# Side-chain chemistry of a minibinder against a Phenylobacterium BON domain protein

A surface made of short aliphatic side chains offers little to grip, and any polar group covered along with it must be compensated for the water it loses. This was the problem posed by a site on a BON domain-containing protein from Phenylobacterium, where a helix rich in alanine and valine lay among charged residues, loops and a strand.

Target sequence: MPELAIYPISDLRIRVEVQDRLRHTPGLDASDIEVKVDHCEVRLGGVVWSDADALRAVAVAVAVDGVKRVKNTLLVQAKRGGMGTGFLAP

Starting sequence of the 70-residue minibinder: SSEAEKLINEAVKRLEKYRVPEVIRDVKKIFREEAKKNPGGIKKWIDEKGDILEENMREQFGDAAEEDES

The two are predicted to dock like this:
Amino acid sequence: MPELAIYPISDLRIRVEVQDRLRHTPGLDASDIEVKVDHCEVRLGGVVWSDADALRAVAVAVAVDGVKRVKNTLLVQAKRGGMGTGFLAP
Amino acid sequence: SSEAEKLINEAVKRLEKYRVPEVIRDVKKIFREEAKKNPGGIKKWIDEKGDILEENMREQFGDAAEEDES
Repeated sequence: MPELAIYPISDLRIRVEVQDRLRHTPGLDASDIEVKVDHCEVRLGGVVWSDADALRAVAVAVAVDGVKRVKNTLLVQAKRGGMGTGFLAP
Repeated sequence: SSEAEKLINEAVKRLEKYRVPEVIRDVKKIFREEAKKNPGGIKKWIDEKGDILEENMREQFGDAAEEDES
């Protein structure tokens, strides 16, 4: 378990709030997003389905009180495979 | 409401150089929702969060692909 003396209580609150806001963001599939917080820096990892979803997750994290930095390490994957991704337009 | 929208638009102007209008649209939407919760001090809040967002976009889109903070 992480030691509270090393991690400010604000990091724990930020992590929970970011996770909660991601889960309640309409149109964003947050089921594969991992949230870690260290020294008020939110790291977003895991998988999303478009650049817009990745940046929406960043914007959600940024809006949480106390967040000083957001690091986006999300992997953007196309749901429809690698051919003709523009066929059905965005 | 109208004043908050002007502040949000001014703060996100720096993000336009990354040429991602769909992301800017989403950011404005999120910032509008937060402005409803925090009517006092909204300009300072928007400036601080906009700075964090710009730095993240710079890192993601590689305009100045440095791992270290300047």

All structures and binding effects were computed, not measured. Each mutant was built on, and compared with, the best design up to that point, called the baseline. At the start, the binder met the target through its second and third helices.

## The central patch and its rim

The first mutant combined K49W and I52L in binder helix 3. Lys49 had hydrogen-bonded to the backbone of target Val62 and Val67, and both it and Ile52 had rested against Val62. These swaps greatly loosened the predicted grip and were discarded. No reliable bound arrangement emerged, so there were no new contacts to examine. Loss of the lysine's hydrogen bonds was a plausible cause, although the two swaps could not be separated.

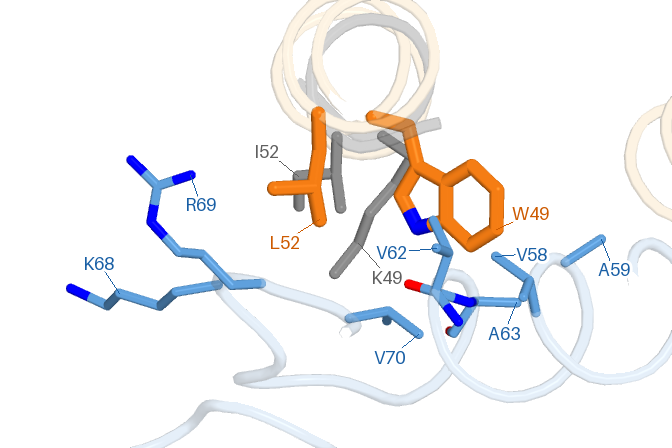
K49W and I52L laid onto the earlier design's pose near target Val58, Val62 and Val70, with old side chains in gray, new ones in orange and target residues in blue. In every panel, a dashed line is a polar contact in that particular model; the description keeps to bonds found in a majority of the models.

E34Y and L53R replaced binder Glu34, which had formed a salt bridge with target Arg21, and Leu53, which had lain against target Val58 and Val62. With both in place, the binder was predicted to fall far short of the baseline, which was retained. The mutant could not be placed on the target with confidence. Burying an arginine among valines may have been costly, but the tyrosine could also have contributed.

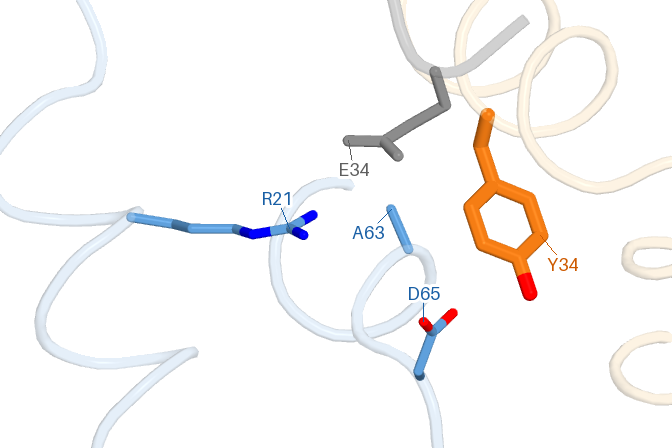
The E34Y swap beside target Arg21, Ala63 and Asp65.

Next came E10R in binder helix 1 and V20M in the following loop, where neither original residue had kept up a contact with the target. The pair improved computed binding and was carried forward. Met20 reached target Asp51, Ala52 and Leu55, binder Ile30 gained a contact with target Val60, and Arg10 found no lasting partner. The long, flexible methionine probably extended the buried surface, though its effect was not isolated from the charge reversal at position 10.

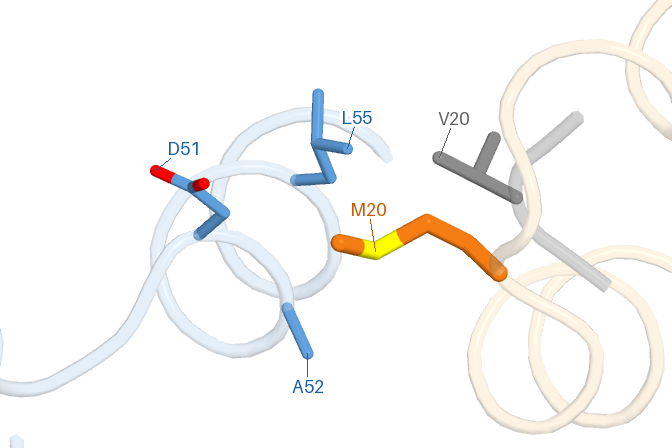
The V20M swap with target Asp51, Ala52 and Leu55.

## Helix 2 and the middle of helix 3

K29R exchanged one basic residue for another in binder helix 2, where Lys29 had made no persistent target contact. The mutant was expected to bind much as before and was not kept. Arg29 likewise stayed free of the target. The salt bridge from binder Glu34 to target Arg21 disappeared, suggesting that this ion pair had been worth little.

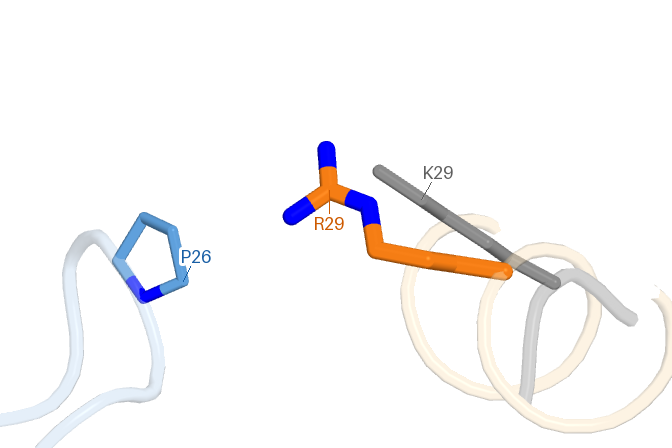
The K29R swap with target Pro26.

D26W and V27M enlarged two neighbors on the same helix. Asp26 had formed a salt bridge with target Arg56, while Val27 had only grazed target Ala59. Predicted binding for the mutant was weaker than that of the baseline, and both swaps were dropped. Trp26 lay against target Thr25, Ala59 and Val60, Met27 settled on Ala59, and binder Lys49 gained a hydrogen bond to the backbone of target Val64. The added contacts may not have repaid the loss of the charge partner for Arg56, although either swap could have been responsible.

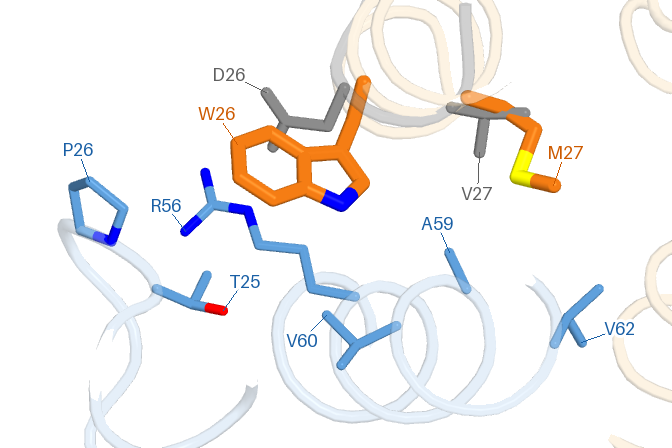
D26W and V27M among target Thr25, Arg56, Ala59 and Val60.

The binder was then altered by V12E and L53I. Val12, in helix 1, had no stable target contact, whereas Leu53 touched target Val58 and Ala59 in this baseline. The modelled grip tightened, and the mutant became the baseline. Ile53 sat against target Ala59 and Val62, and Glu12 remained outside the interface. Branched isoleucine may have fitted this shallow surface better, but the gain belonged to the pair. Meanwhile, binder Glu34 lost its bridge to target Arg21 and lay near the similarly charged target Asp65.

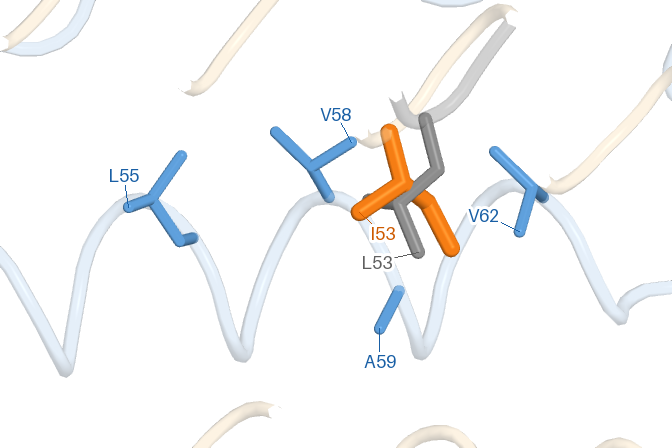
The L53I swap facing target Leu55, Val58, Ala59 and Val62.

E34R, made alone, reversed the charge of that binder glutamate next to target Asp65. With arginine in place, the binder appeared in the computation to outbind the baseline, and the swap was adopted. Arg34 formed a salt bridge with Asp65. Because no other residue was changed, the gain could be assigned to this swap, most likely through the conversion of a repulsion into an attraction.

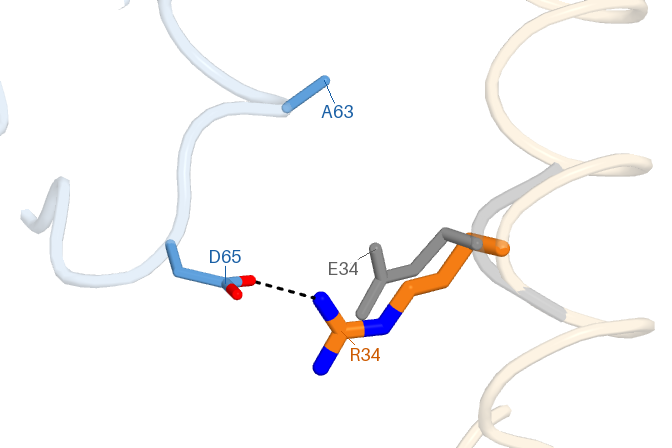
The E34R swap beside target Ala63 and Asp65.

Two swaps in binder helix 3, I53V and E59N, were considered together. Ile53 had touched target Ala59 and Val62, and Glu59 had no regular partner on the target. The pair left predicted binding essentially alone, so the baseline stood. Val53 retained only the Val62 contact, while binder Ile30 picked up target Ala63. Position 53 seemed to tolerate a smaller branched side chain, perhaps because packing elsewhere made up the difference.

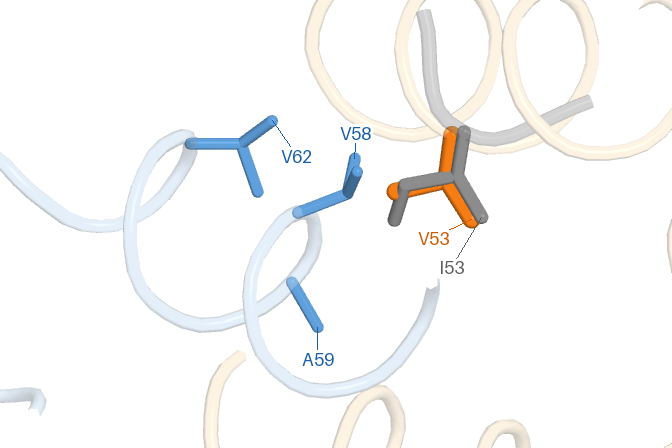
The I53V swap with target Val58, Ala59 and Val62.

## The polar contacts of helix 3

Q60F put an aromatic ring in place of binder Gln60, which had leaned on target Asp51 and hydrogen-bonded to its backbone, its side chain and target Asn72. The mutant was predicted to bind about as avidly as the baseline and was not taken further. Phe60 covered target Asp51, Ala54, Leu55 and Val76, while binder Phe61 lost touch with Asp51. Nonpolar burial apparently substituted for the hydrogen bonds in a roughly even trade.

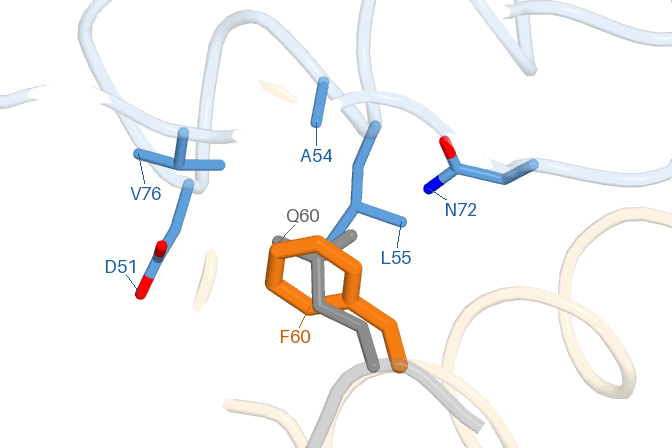
The Q60F swap among target Asp51, Ala54, Leu55, Asn72 and Val76.

K49V and Q60N shortened two binder side chains: the lysine bonded to the backbone of target Val62 and Val67, and the glutamine bonded to target Asp51 and Asn72. Computed affinity for this mutant was far below that of the baseline, and it was set aside. No dependable pose was obtained. Valine could not have supplied the lysine's hydrogen bonds, and asparagine may have been too short to reach the glutamine's partners. Since Q60F had given up the latter bonds without evident cost, position 49 was the likelier cause.

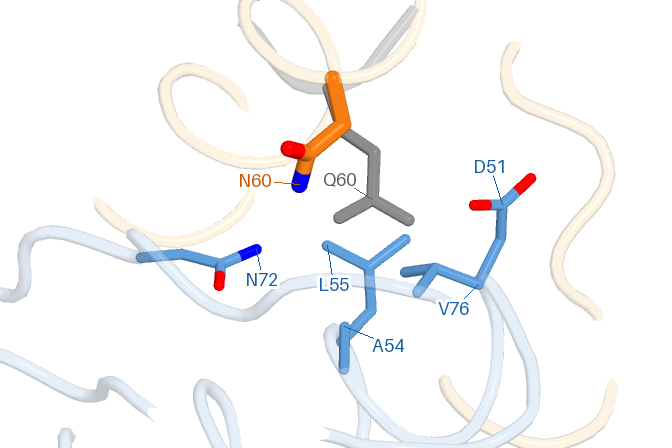
The Q60N swap laid onto the earlier design's pose near target Asp51, Leu55 and Asn72.

The binder was next altered by K49Y alone, replacing the same lysine that touched target Val62 and bonded to the backbone there and at Val67. Its predicted hold was thereby sharply loosened, and Lys49 was kept. Tyr49 lay against target Ala59 and Val62 without either hydrogen bond. Nearby packing also shifted: binder Ile52 lost target Val70, Ile53 moved from target Val62 to Val58, Glu22 lost target Ala52, and Ile30 gained target Ala63. This single swap isolated the importance of the lysine, whose ammonium group probably satisfied exposed backbone carbonyls in a way that a rigid ring could not.

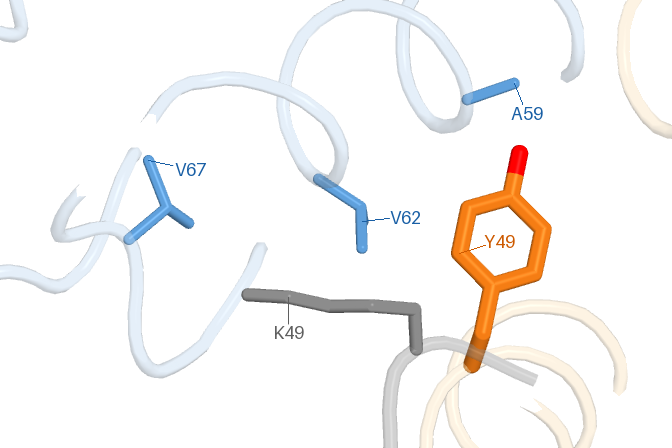
The K49Y swap with target Ala59, Val62 and Val67.

## Helix 3 and the outlying positions

F61L and D63P changed the end of binder helix 3 and the loop beyond it. Phe61 had rested on target Asp51 and Leu55, and Asp63 had made no sustained target contact. With these swaps, the binder was predicted to outperform the baseline, and both were carried forward. Leu61 touched the same two residues, and Pro63 did not engage the target, so the contacts did not explain the gain. A better fit of leucine, a stiffer loop or the removal of a negative charge could each have played a part.

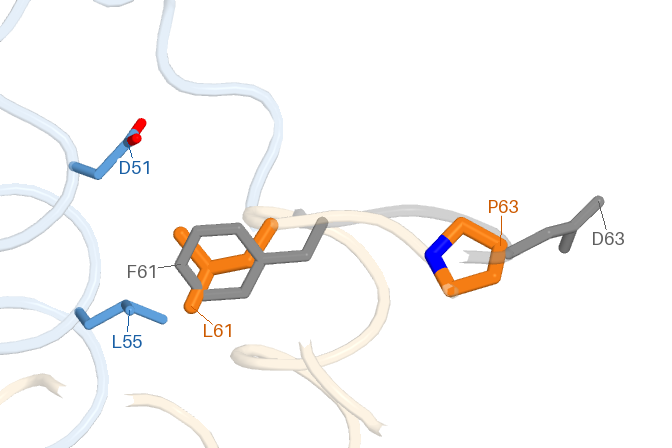
F61L and D63P with target Asp51 and Leu55.

D68A removed a carboxylate from the binder's tail, where Asp68 had no settled contact with the target. The swap left modelled binding about where it had been and was not retained. Ala68 was similarly unengaged, consistent with a position that contributed little to recognition.

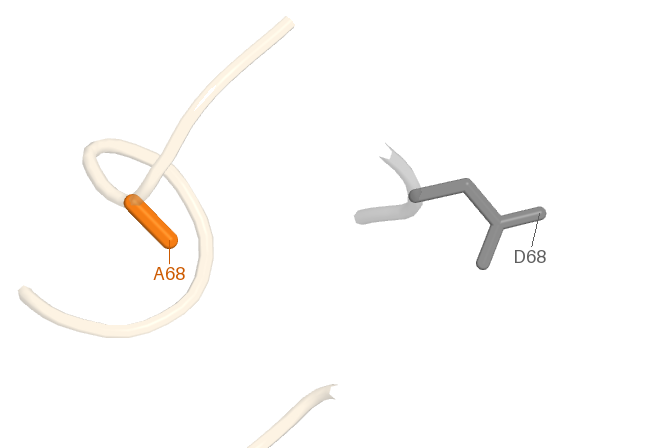
The D68A swap, with the old binder laid onto the new pose and no target residue near enough to draw.

K6R and L7A changed adjacent residues of binder helix 1, neither of which had consistently touched the target. The mutant was expected to bind much as before, and the baseline was unchanged. Arg6 and Ala7 also stayed out of the interface. Binder Ile30 gained a contact with target Val60, evidently with little net effect.

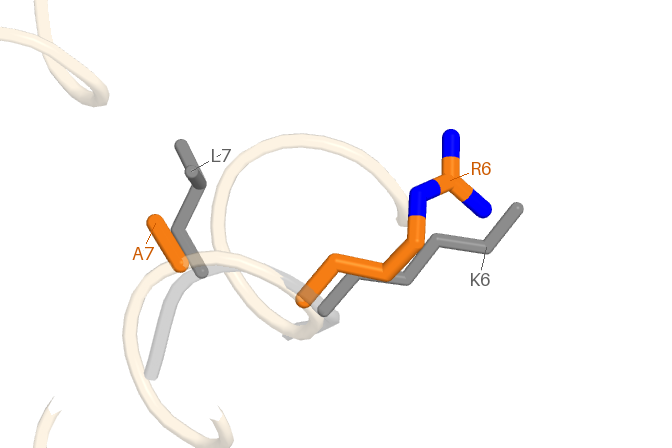
K6R and L7A, with no target residue close enough to be shown.

E66D shortened an acidic residue in the binder's tail that had lacked a stable target partner. Predicted affinity was about equal to that of the baseline, so Glu66 stayed. Asp66 found no partner either, and preserving the charge at such a position presumably changed little for the target.

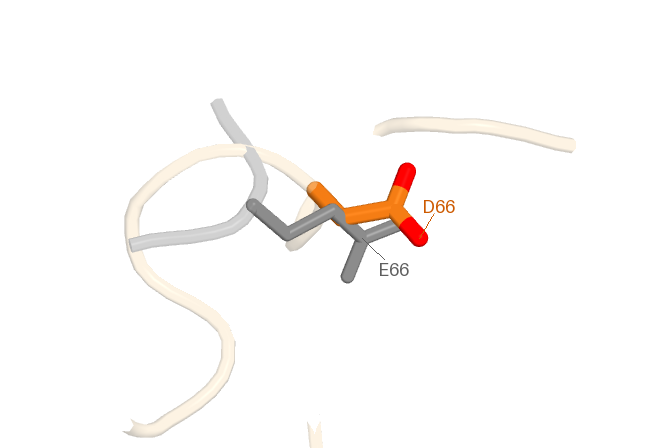
The E66D swap, with the old binder laid onto the new pose and no target residue within drawing range.

The binder was also altered by L7A on its own, trimming the helix 1 leucine that lay outside the interface. Its computed grip remained much as it was, and the swap was left out. Ala7 made no lasting target contact. This result argued against the earlier K6R and L7A pair having concealed two opposing effects.

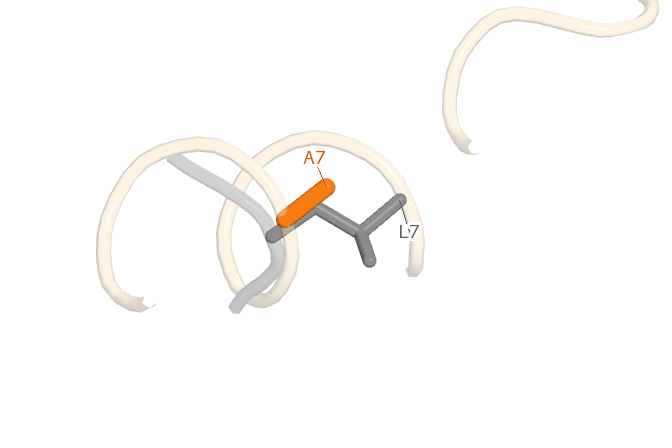
The L7A swap, with no target residue near enough to appear.

E22S and K49W combined a swap in binder helix 2, where Glu22 had only brushed target Ala52, with replacement of the helix 3 lysine bonded to the backbone of target Val62 and Val67. With both in place, the binder was predicted to underperform the baseline by a wide margin, and neither was kept. Ser22 made glancing contact with target Ala52 and Arg56, while Trp49 lay on target Ala59 and Val62 without the hydrogen bonds. Binder Ile52 and Asn56 both lost their contacts with target Val70, Ile53 slid from target Val62 to Val58, and Arg34 gained a hydrogen bond to the backbone of target Ala63. The resemblance to K49Y pointed to loss of the lysine as the main cause, though E22S was never tested alone.

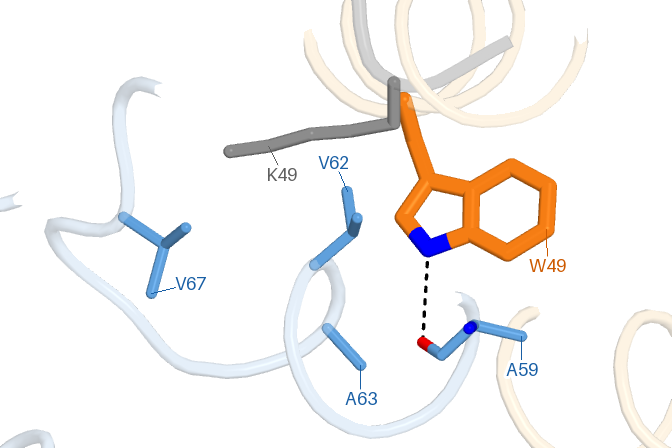
The K49W swap with target Ala59, Val62, Ala63 and Val67.

## The assembled interface

The best design overall was the baseline established by F61L and D63P, which also carried E10R, V12E, V20M, E34R and L53I. It was predicted to bind far better than the starting design, and its interface was modelled with confidence.

Final sequence: SSEAEKLINRAEKRLEKYRMPEVIRDVKKIFRERAKKNPGGIKKWIDEKGDIIEENMREQLGPAAEEDES

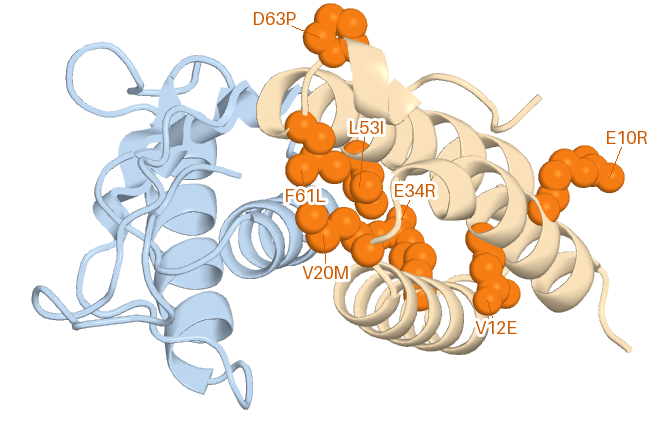
The whole final complex, with the target in pale blue, the binder in pale orange and side chains that differ from the start as orange spheres.

The predictions favored a largely aliphatic face laid along the target helix. Binder Met20, Val23, Met57 and Leu61 gathered around target Leu55, while binder Ile30, Ile52 and Ile53 together covered target Ala59, Val62 and Val70, and binder Trp45 met target Ala63. Position 53 was compatible with isoleucine or valine. Met20, Ile53 and Leu61 each arrived with a second swap, so their individual benefits remained inferences.

Around this face, the predictions favored polar side chains matched to particular partners. The clearest preference was for binder Lys49, which bonded to the backbone of target Val62 and Val67; every mutant lacking it fared far worse. Arginine was preferred to glutamate at position 34, opposite target Asp65. Binder Asp26 remained paired with target Arg56, and binder Asn56, which was never varied, bonded to the backbone of target Val70. Position 60 accepted either a hydrogen-bonding glutamine or a nonpolar phenylalanine.

The computed results argued against aromatic or short nonpolar residues at position 49 and against an acid beside target Asp65. More tentatively, they disfavored a charge at position 53 and the exchange of the Asp26 salt bridge for hydrophobic bulk. Mutants confined to positions outside the interface brought no clear predicted gain.